The target is a bacterial BON domain-containing protein, and the sequence used here may represent just one of its domains.

Target sequence: MAGPIDLEVNRQVRKILIRHWIDLGRVLFRSVQGSVTVRGTLERIAGVSEPLTPTIVATIFFELKRAPDVRRLTVDLTNWKEEAGNWKRVEASDITPAAPPSTGVGGTYRIADSTP

The site is a helical stretch rich in positive charge, together with neighbouring loops that carry hydrophobic side chains. The binder is an antibody Fv, numbered sequentially along each chain. Its residues are marked heavy or light, and unmarked residues belong to the target.

Starting design: VH: EVQLVESGGGLVQPGGSLRLSCAASGFTLGRYFIHWVRQAPGKGLEWVASILSRRRSTSYADSVKGRFTISADTSKNTAYLQMNSLRAEDTAVYYCARGPDPKSDSFEYFDYWGQGTLVTVSS VL: DIQMTQSPSSLSASVGDRVTITCRASQSIGNDLAWYQQKPGKAPKLLIYSASTLQSGVPSRFSGSRSGTDFTLTISSLQPEDFATYYCQQFDIDTLVATFGQGTKVEIK

All structures and binding effects described here come from computation, and none is an experimental measurement.

At the start, the light chain meets the helix largely through salt bridges, with light Asp92 and Asp94 at Arg11, light Asp94 also at Arg14, and light Asp32 at Lys15. Heavy Asp105 pairs with Arg19, while heavy CDR-H2 lies against Ile18, Trp21 and Ile45.

Q: What happens when heavy p.Arg55Leu in CDR-H2 is combined with heavy p.Phe107Leu in CDR-H3?

A: The pair is predicted to boost binding. Heavy Arg55 hydrogen-bonds to the backbone of Leu17, Ile18 and Ile22 and lies against Ile18, Trp21 and Ile45. Leucine keeps only the packing with Ile18 and Trp21. Heavy Phe107 rests on Lys15 and Ile18, whereas its replacement just grazes Lys15.

Nearby, heavy Arg54 gains contacts with Val48 and Ser49, and heavy Arg56 with Ile45, while light Asp94 loses its salt bridge to Arg11. An uncharged side chain may suit the hydrophobic surface around Trp21, but neither mutation can be credited alone. Both are carried forward.

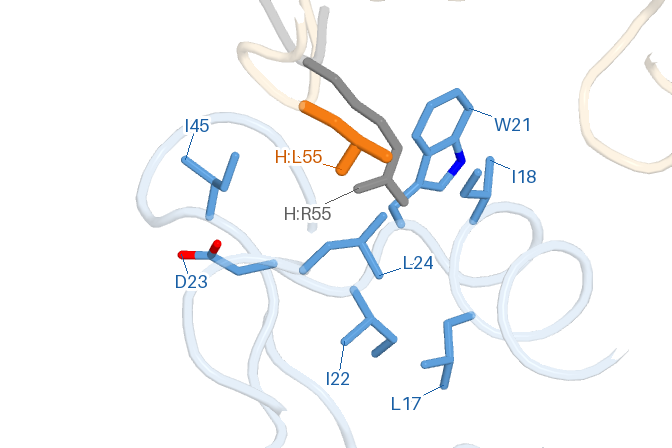
Heavy p.Arg55Leu is shown near Ile18, Trp21, Ile22 and Ile45, with the old side chain in gray, the new one in orange and target residues in blue. The close-ups each come from a single predicted structure, whose polar contacts are dashed; the text follows the consensus of the predictions, so the two can differ.

Q: How does light p.Asp94Leu, in CDR-L3, compare with the best design so far?

A: It is superior by the score and is kept. The aspartate forms a salt bridge with Arg14. Leucine gives this up, retains the backbone hydrogen bond to Arg14, and nestles against Leu7, Asn10, Arg11 and Arg14. Arginine has a hydrocarbon stem beneath its charged tip, and covering such surfaces is probably worth more here than the ion pair.

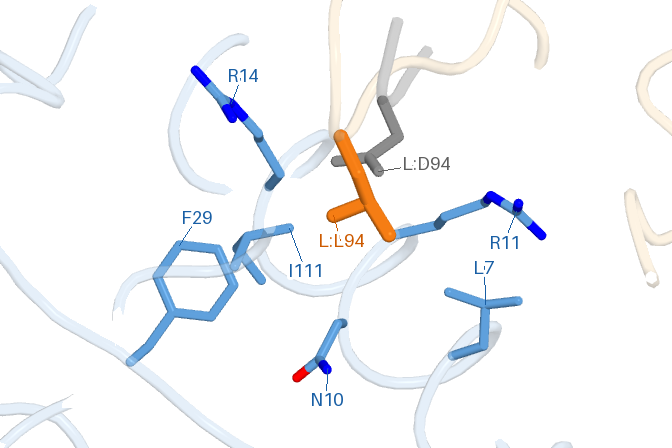
Light p.Asp94Leu is shown with Leu7, Asn10, Arg11 and Arg14.

Q: What does heavy p.Ser57Leu do in CDR-H2?

A: This mutation is predicted to improve binding, so it joins the best design so far. Serine makes no lasting contact with the target, while leucine reaches Leu24. The likely benefit is extra hydrophobic contact from a previously idle position.

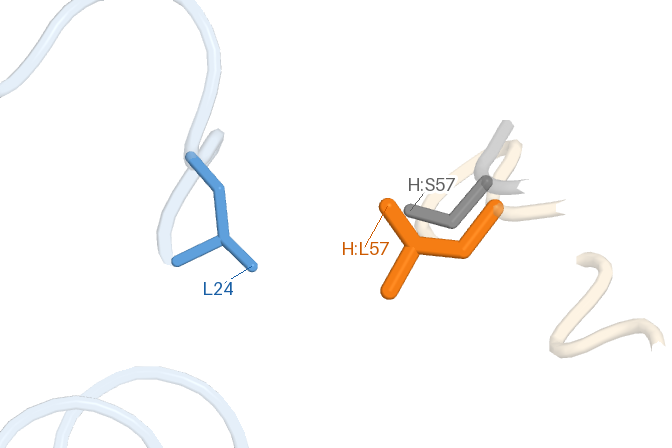
Heavy p.Ser57Leu is shown with Leu24.

Q: What is the effect of light p.Asp92Glu in CDR-L3?

A: It is predicted to be harmless, though without benefit, and aspartate stays. Both acids form a salt bridge with Arg11, whose flexible side chain can apparently accommodate the extra methylene group.

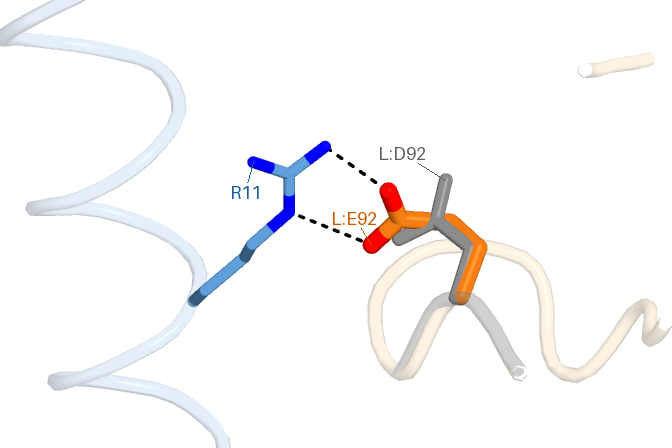
Light p.Asp92Glu is shown with Arg11, with the old binder laid onto the new pose.

Q: How does light p.Leu94His fare in CDR-L3?

A: Histidine is predicted to diminish binding and is not adopted. It keeps the backbone hydrogen bond to Arg14 and the contact with Asn10, but loses leucine's packing against Leu7, Arg11 and Arg14. Light Ile93 also slips off Arg14, although heavy Lys103 settles against Arg19. A flat, polar ring seems to fit this stretch of helix less well than leucine does.

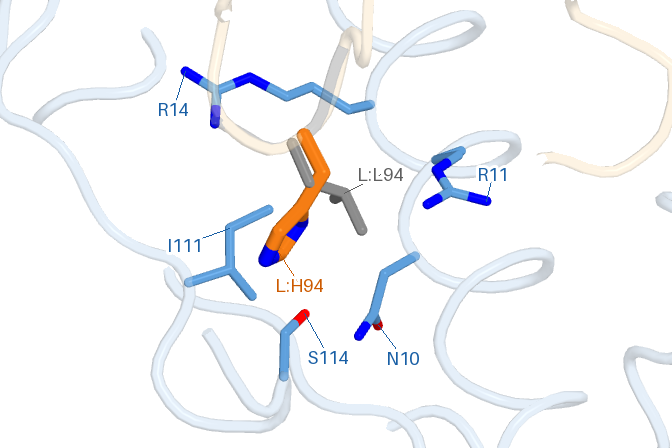
Light p.Leu94His is shown with Asn10, Arg11 and Arg14, with the old binder laid onto the new pose.

Q: What follows from light p.Ser28Gly in CDR-L1?

A: Predicted binding is essentially unchanged, and serine remains. Light residue 28 hydrogen-bonds to Arg11 through its backbone, which glycine can do equally well. The serine side chain therefore seems to add little.

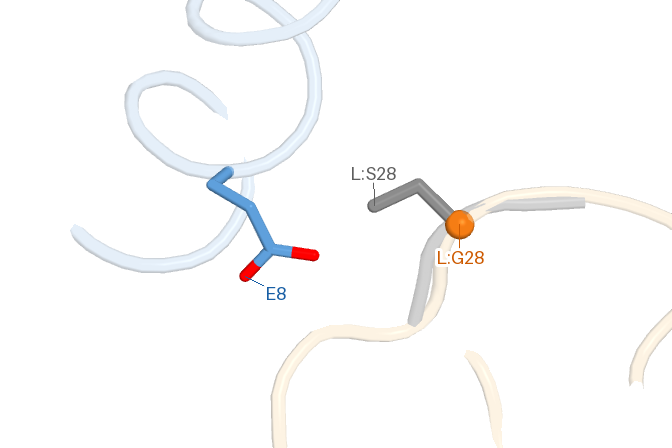
Light p.Ser28Gly is shown with Glu8.

Q: What comes of pairing light p.Asp92Gln with light p.Leu94Val in CDR-L3?

A: The variant is inferior by the score, and both mutations are dropped. Glutamine replaces the salt bridge to Arg11 with a neutral hydrogen bond. The shorter valine still touches Asn10 and Arg11 but loses Leu7 and Arg14, including the backbone hydrogen bond. Heavy Lys103 gains contact with Arg19. The missing charge, the reduced reach or both could be responsible.

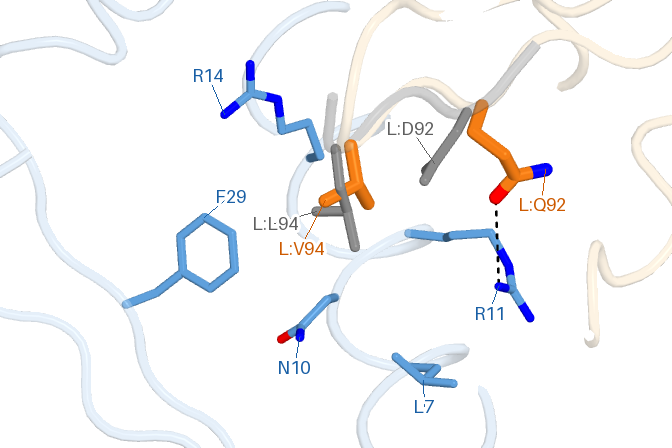
Light p.Asp92Gln and p.Leu94Val are shown with Leu7, Asn10, Arg11 and Arg14.

Q: How does the design respond to heavy p.Leu107Ala in CDR-H3 together with light p.Asp92Tyr in CDR-L3?

A: This combination is predicted to impair binding severely and is set aside. Beforehand, heavy Leu107 only brushes Lys15 and Ile18, and light Asp92 pairs with Arg11. The variant cannot be placed on the target with confidence, so its contacts are unknown. Exchanging the acid for a bulky neutral ring is a plausible cause, but the alanine may also contribute.

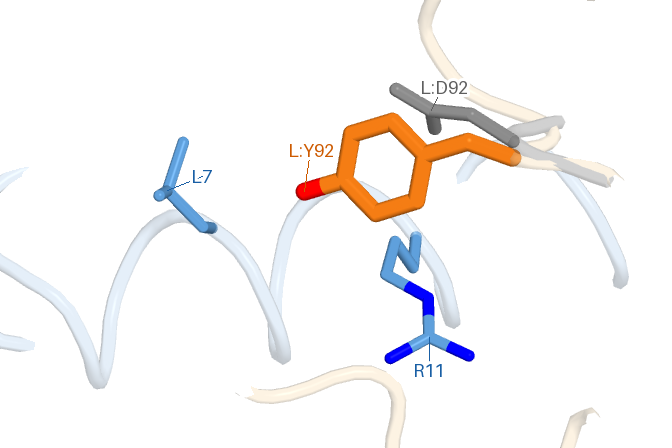
Light p.Asp92Tyr is shown with Leu7 and Arg11.

Q: What results from heavy p.Arg54Met in CDR-H2 plus light p.Ile93Gln in CDR-L3?

A: Together they are predicted to be very harmful, and neither is kept. Heavy residue 54 moves from Trp21 to Val48. Light Ile93 lies against Arg11, Arg14, Lys15 and Ile18, but glutamine retains only the Lys15 contact and the backbone hydrogen bond to Arg14.

The surroundings shift too. Heavy Phe33 and Leu57 meet Ile18, heavy Leu55 takes over Ile45 from heavy Arg56, and light Leu94 loses its packing on Arg14. Losing isoleucine's broad nonpolar contact may matter, though the mutations are not tested separately.

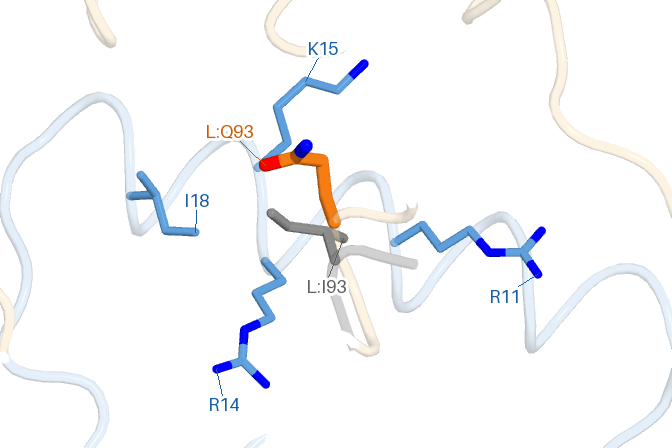
Light p.Ile93Gln is shown with Arg11, Arg14, Lys15 and Ile18.

Q: How does heavy p.Leu55Tyr in CDR-H2 perform alongside heavy p.Lys103Thr in CDR-H3?

A: A large drop in binding is predicted, so the best design so far stands. Tyrosine keeps leucine's contacts with Ile18 and Trp21, adds Ile22, Leu24 and Ile45, and hydrogen-bonds to the backbone of Ile18 and Ile22. Threonine packs against Arg19 and forms a backbone hydrogen bond to it, where lysine makes only glancing contact.

However, heavy Leu52 loses Trp21, heavy Arg56 loses Ile45, and heavy Leu57 loses Leu24. The large ring may be displacing its neighbours, although a cost from threonine cannot be excluded.

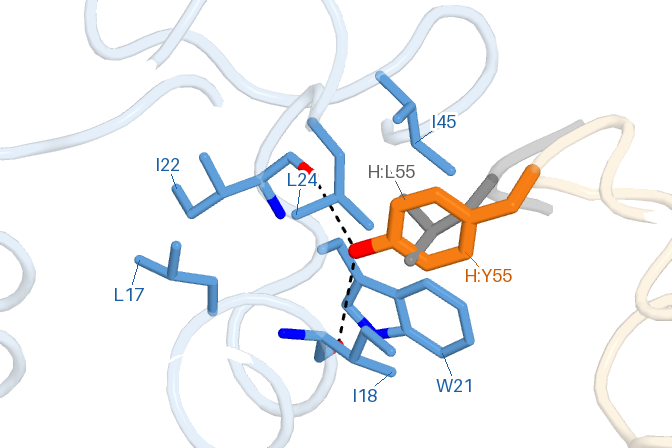
Heavy p.Leu55Tyr is shown with Ile18, Trp21, Ile22, Leu24 and Ile45.

Q: What does heavy p.Pro102Ile do in CDR-H3?

A: By the score it is inferior, and proline is retained. Isoleucine keeps proline's contact with Trp21 and adds Ile18, while heavy Leu55 gains Ile45 and light Leu94 gains Phe29. Against this, heavy Leu52 leaves Trp21 and heavy Arg56 leaves Ile45. These exchanges do not clearly explain the result. Proline's rigidity may help hold the loop in shape.

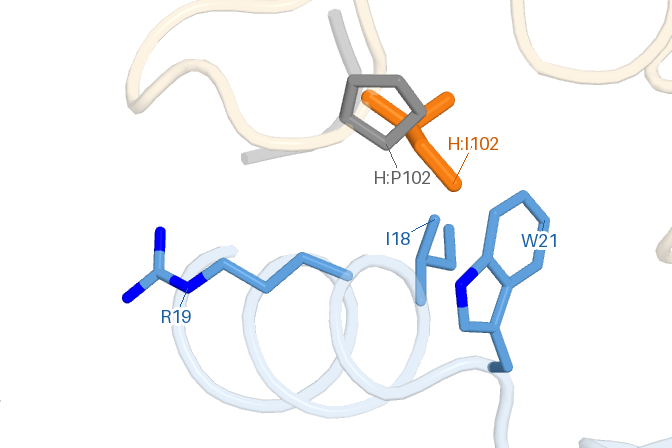
Heavy p.Pro102Ile is shown with Ile18, Arg19 and Trp21.

Q: What is the outcome of heavy p.Leu55Gln in CDR-H2?

A: Glutamine is predicted to impair binding, so leucine stays. The new side chain still touches Trp21, reaches Leu24 and Ile45, and hydrogen-bonds to the backbone of Ile22. It loses Ile18, however, and heavy Arg56 loses Ile45. Arginine, tyrosine and glutamine all bond to the target backbone here, yet each appears in a design that scores below its leucine counterpart. This suggests that compact nonpolar packing is more useful than those bonds.

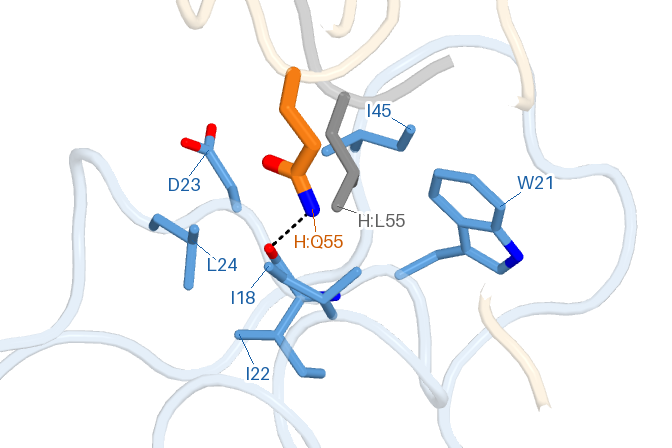
Heavy p.Leu55Gln is shown with Ile18, Trp21, Ile22, Leu24 and Ile45.

Q: What happens with heavy p.Arg54Lys in CDR-H2 and light p.Ile29Tyr in CDR-L1?

A: The pair is predicted to be harmless but no real help, and it is not carried forward. Lysine preserves arginine's contact with Trp21 and adds Val48. Light Ile29 skims Arg11, and tyrosine only skims Glu8 and Arg11, while light Ser28 loses its backbone hydrogen bond to Arg11. Both positions may be tolerant, or small effects may cancel.

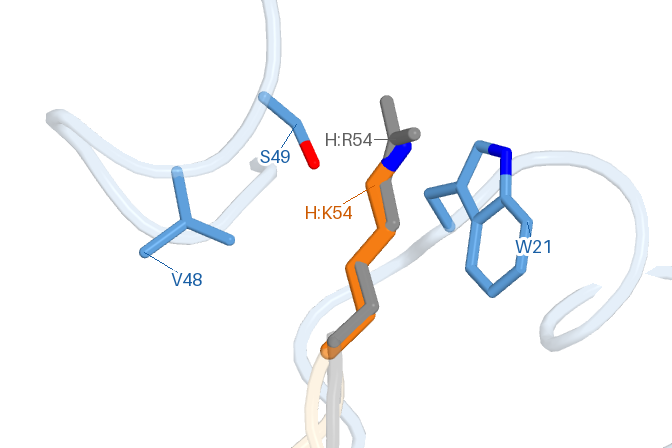
Heavy p.Arg54Lys is shown with Trp21, Val48 and Ser49.

Q: How does heavy p.Arg54His fare in CDR-H2?

A: It scores about level with the best design so far, which keeps its arginine. Histidine also rests on Trp21, and adds packing with Val48 and a hydrogen bond to Ser49. Heavy Lys103 gains contact with Arg19. These additions bring no predicted advantage, and arginine itself appears unnecessary here.

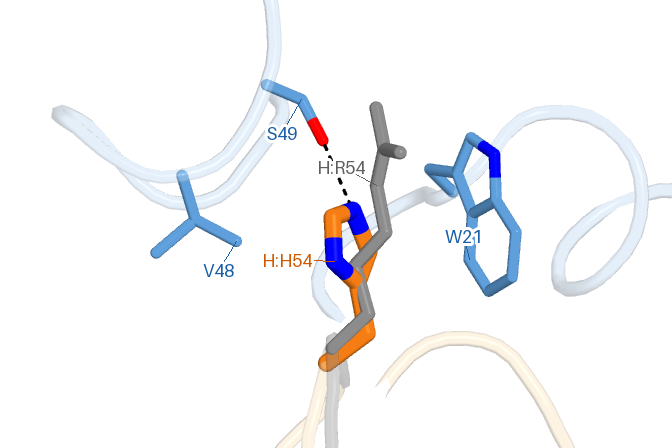
Heavy p.Arg54His is shown with Trp21, Val48 and Ser49.

The best design overall carries heavy p.Arg55Leu, p.Ser57Leu and p.Phe107Leu, plus light p.Asp94Leu. It is far superior to the starting design by the score, and its interface is modelled with confidence.

Final design: VH: EVQLVESGGGLVQPGGSLRLSCAASGFTLGRYFIHWVRQAPGKGLEWVASILSRLRLTSYADSVKGRFTISADTSKNTAYLQMNSLRAEDTAVYYCARGPDPKSDSLEYFDYWGQGTLVTVSS VL: DIQMTQSPSSLSASVGDRVTITCRASQSIGNDLAWYQQKPGKAPKLLIYSASTLQSGVPSRFSGSRSGTDFTLTISSLQPEDFATYYCQQFDILTLVATFGQGTKVEIK

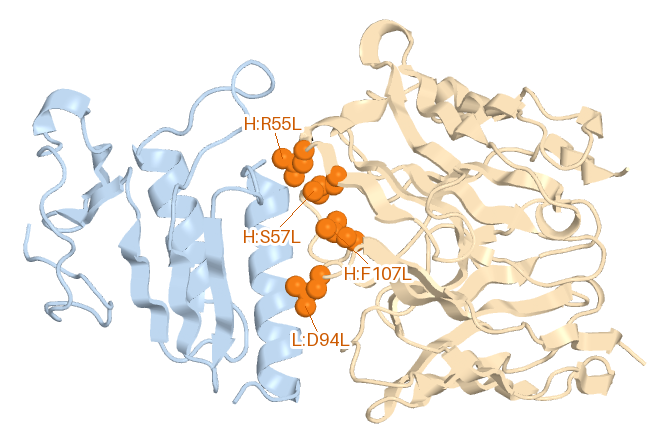
The whole final complex is shown with the target in pale blue, the binder in pale orange and the side chains that differ from the start as orange spheres.

Against this target, the predictions favor aliphatic packing combined with selected salt bridges. Along the helix, they favor leucine at light 94, spanning Leu7, Asn10, Arg11 and Arg14, beside light Ile93, which extends the coverage to Lys15 and Ile18. Either aspartate or glutamate serves at light 92 opposite Arg11. Light Asp32 and heavy Asp105 pair with Lys15 and Arg19, though neither is varied here.

At the hydrophobic loops, the predictions favor leucine at heavy 55 against Ile18 and Trp21, leucine at heavy 57 against Leu24, and proline at heavy 102 against Trp21. Heavy Arg31, Leu52 and Arg54 also contact Trp21, and heavy Arg56 covers Ile45. There is some latitude at heavy 54 and light 28.

The predictions argue against aspartate or histidine at light 94, glutamine at heavy 55 and isoleucine at heavy 102. Paired mutations also suggest, less firmly, avoiding a neutral residue at light 92, a polar one at light 93, a shorter one at light 94 and a bulky ring at heavy 55. Extra contacts alone do not ensure better predicted binding, especially when neighbouring residues lose theirs.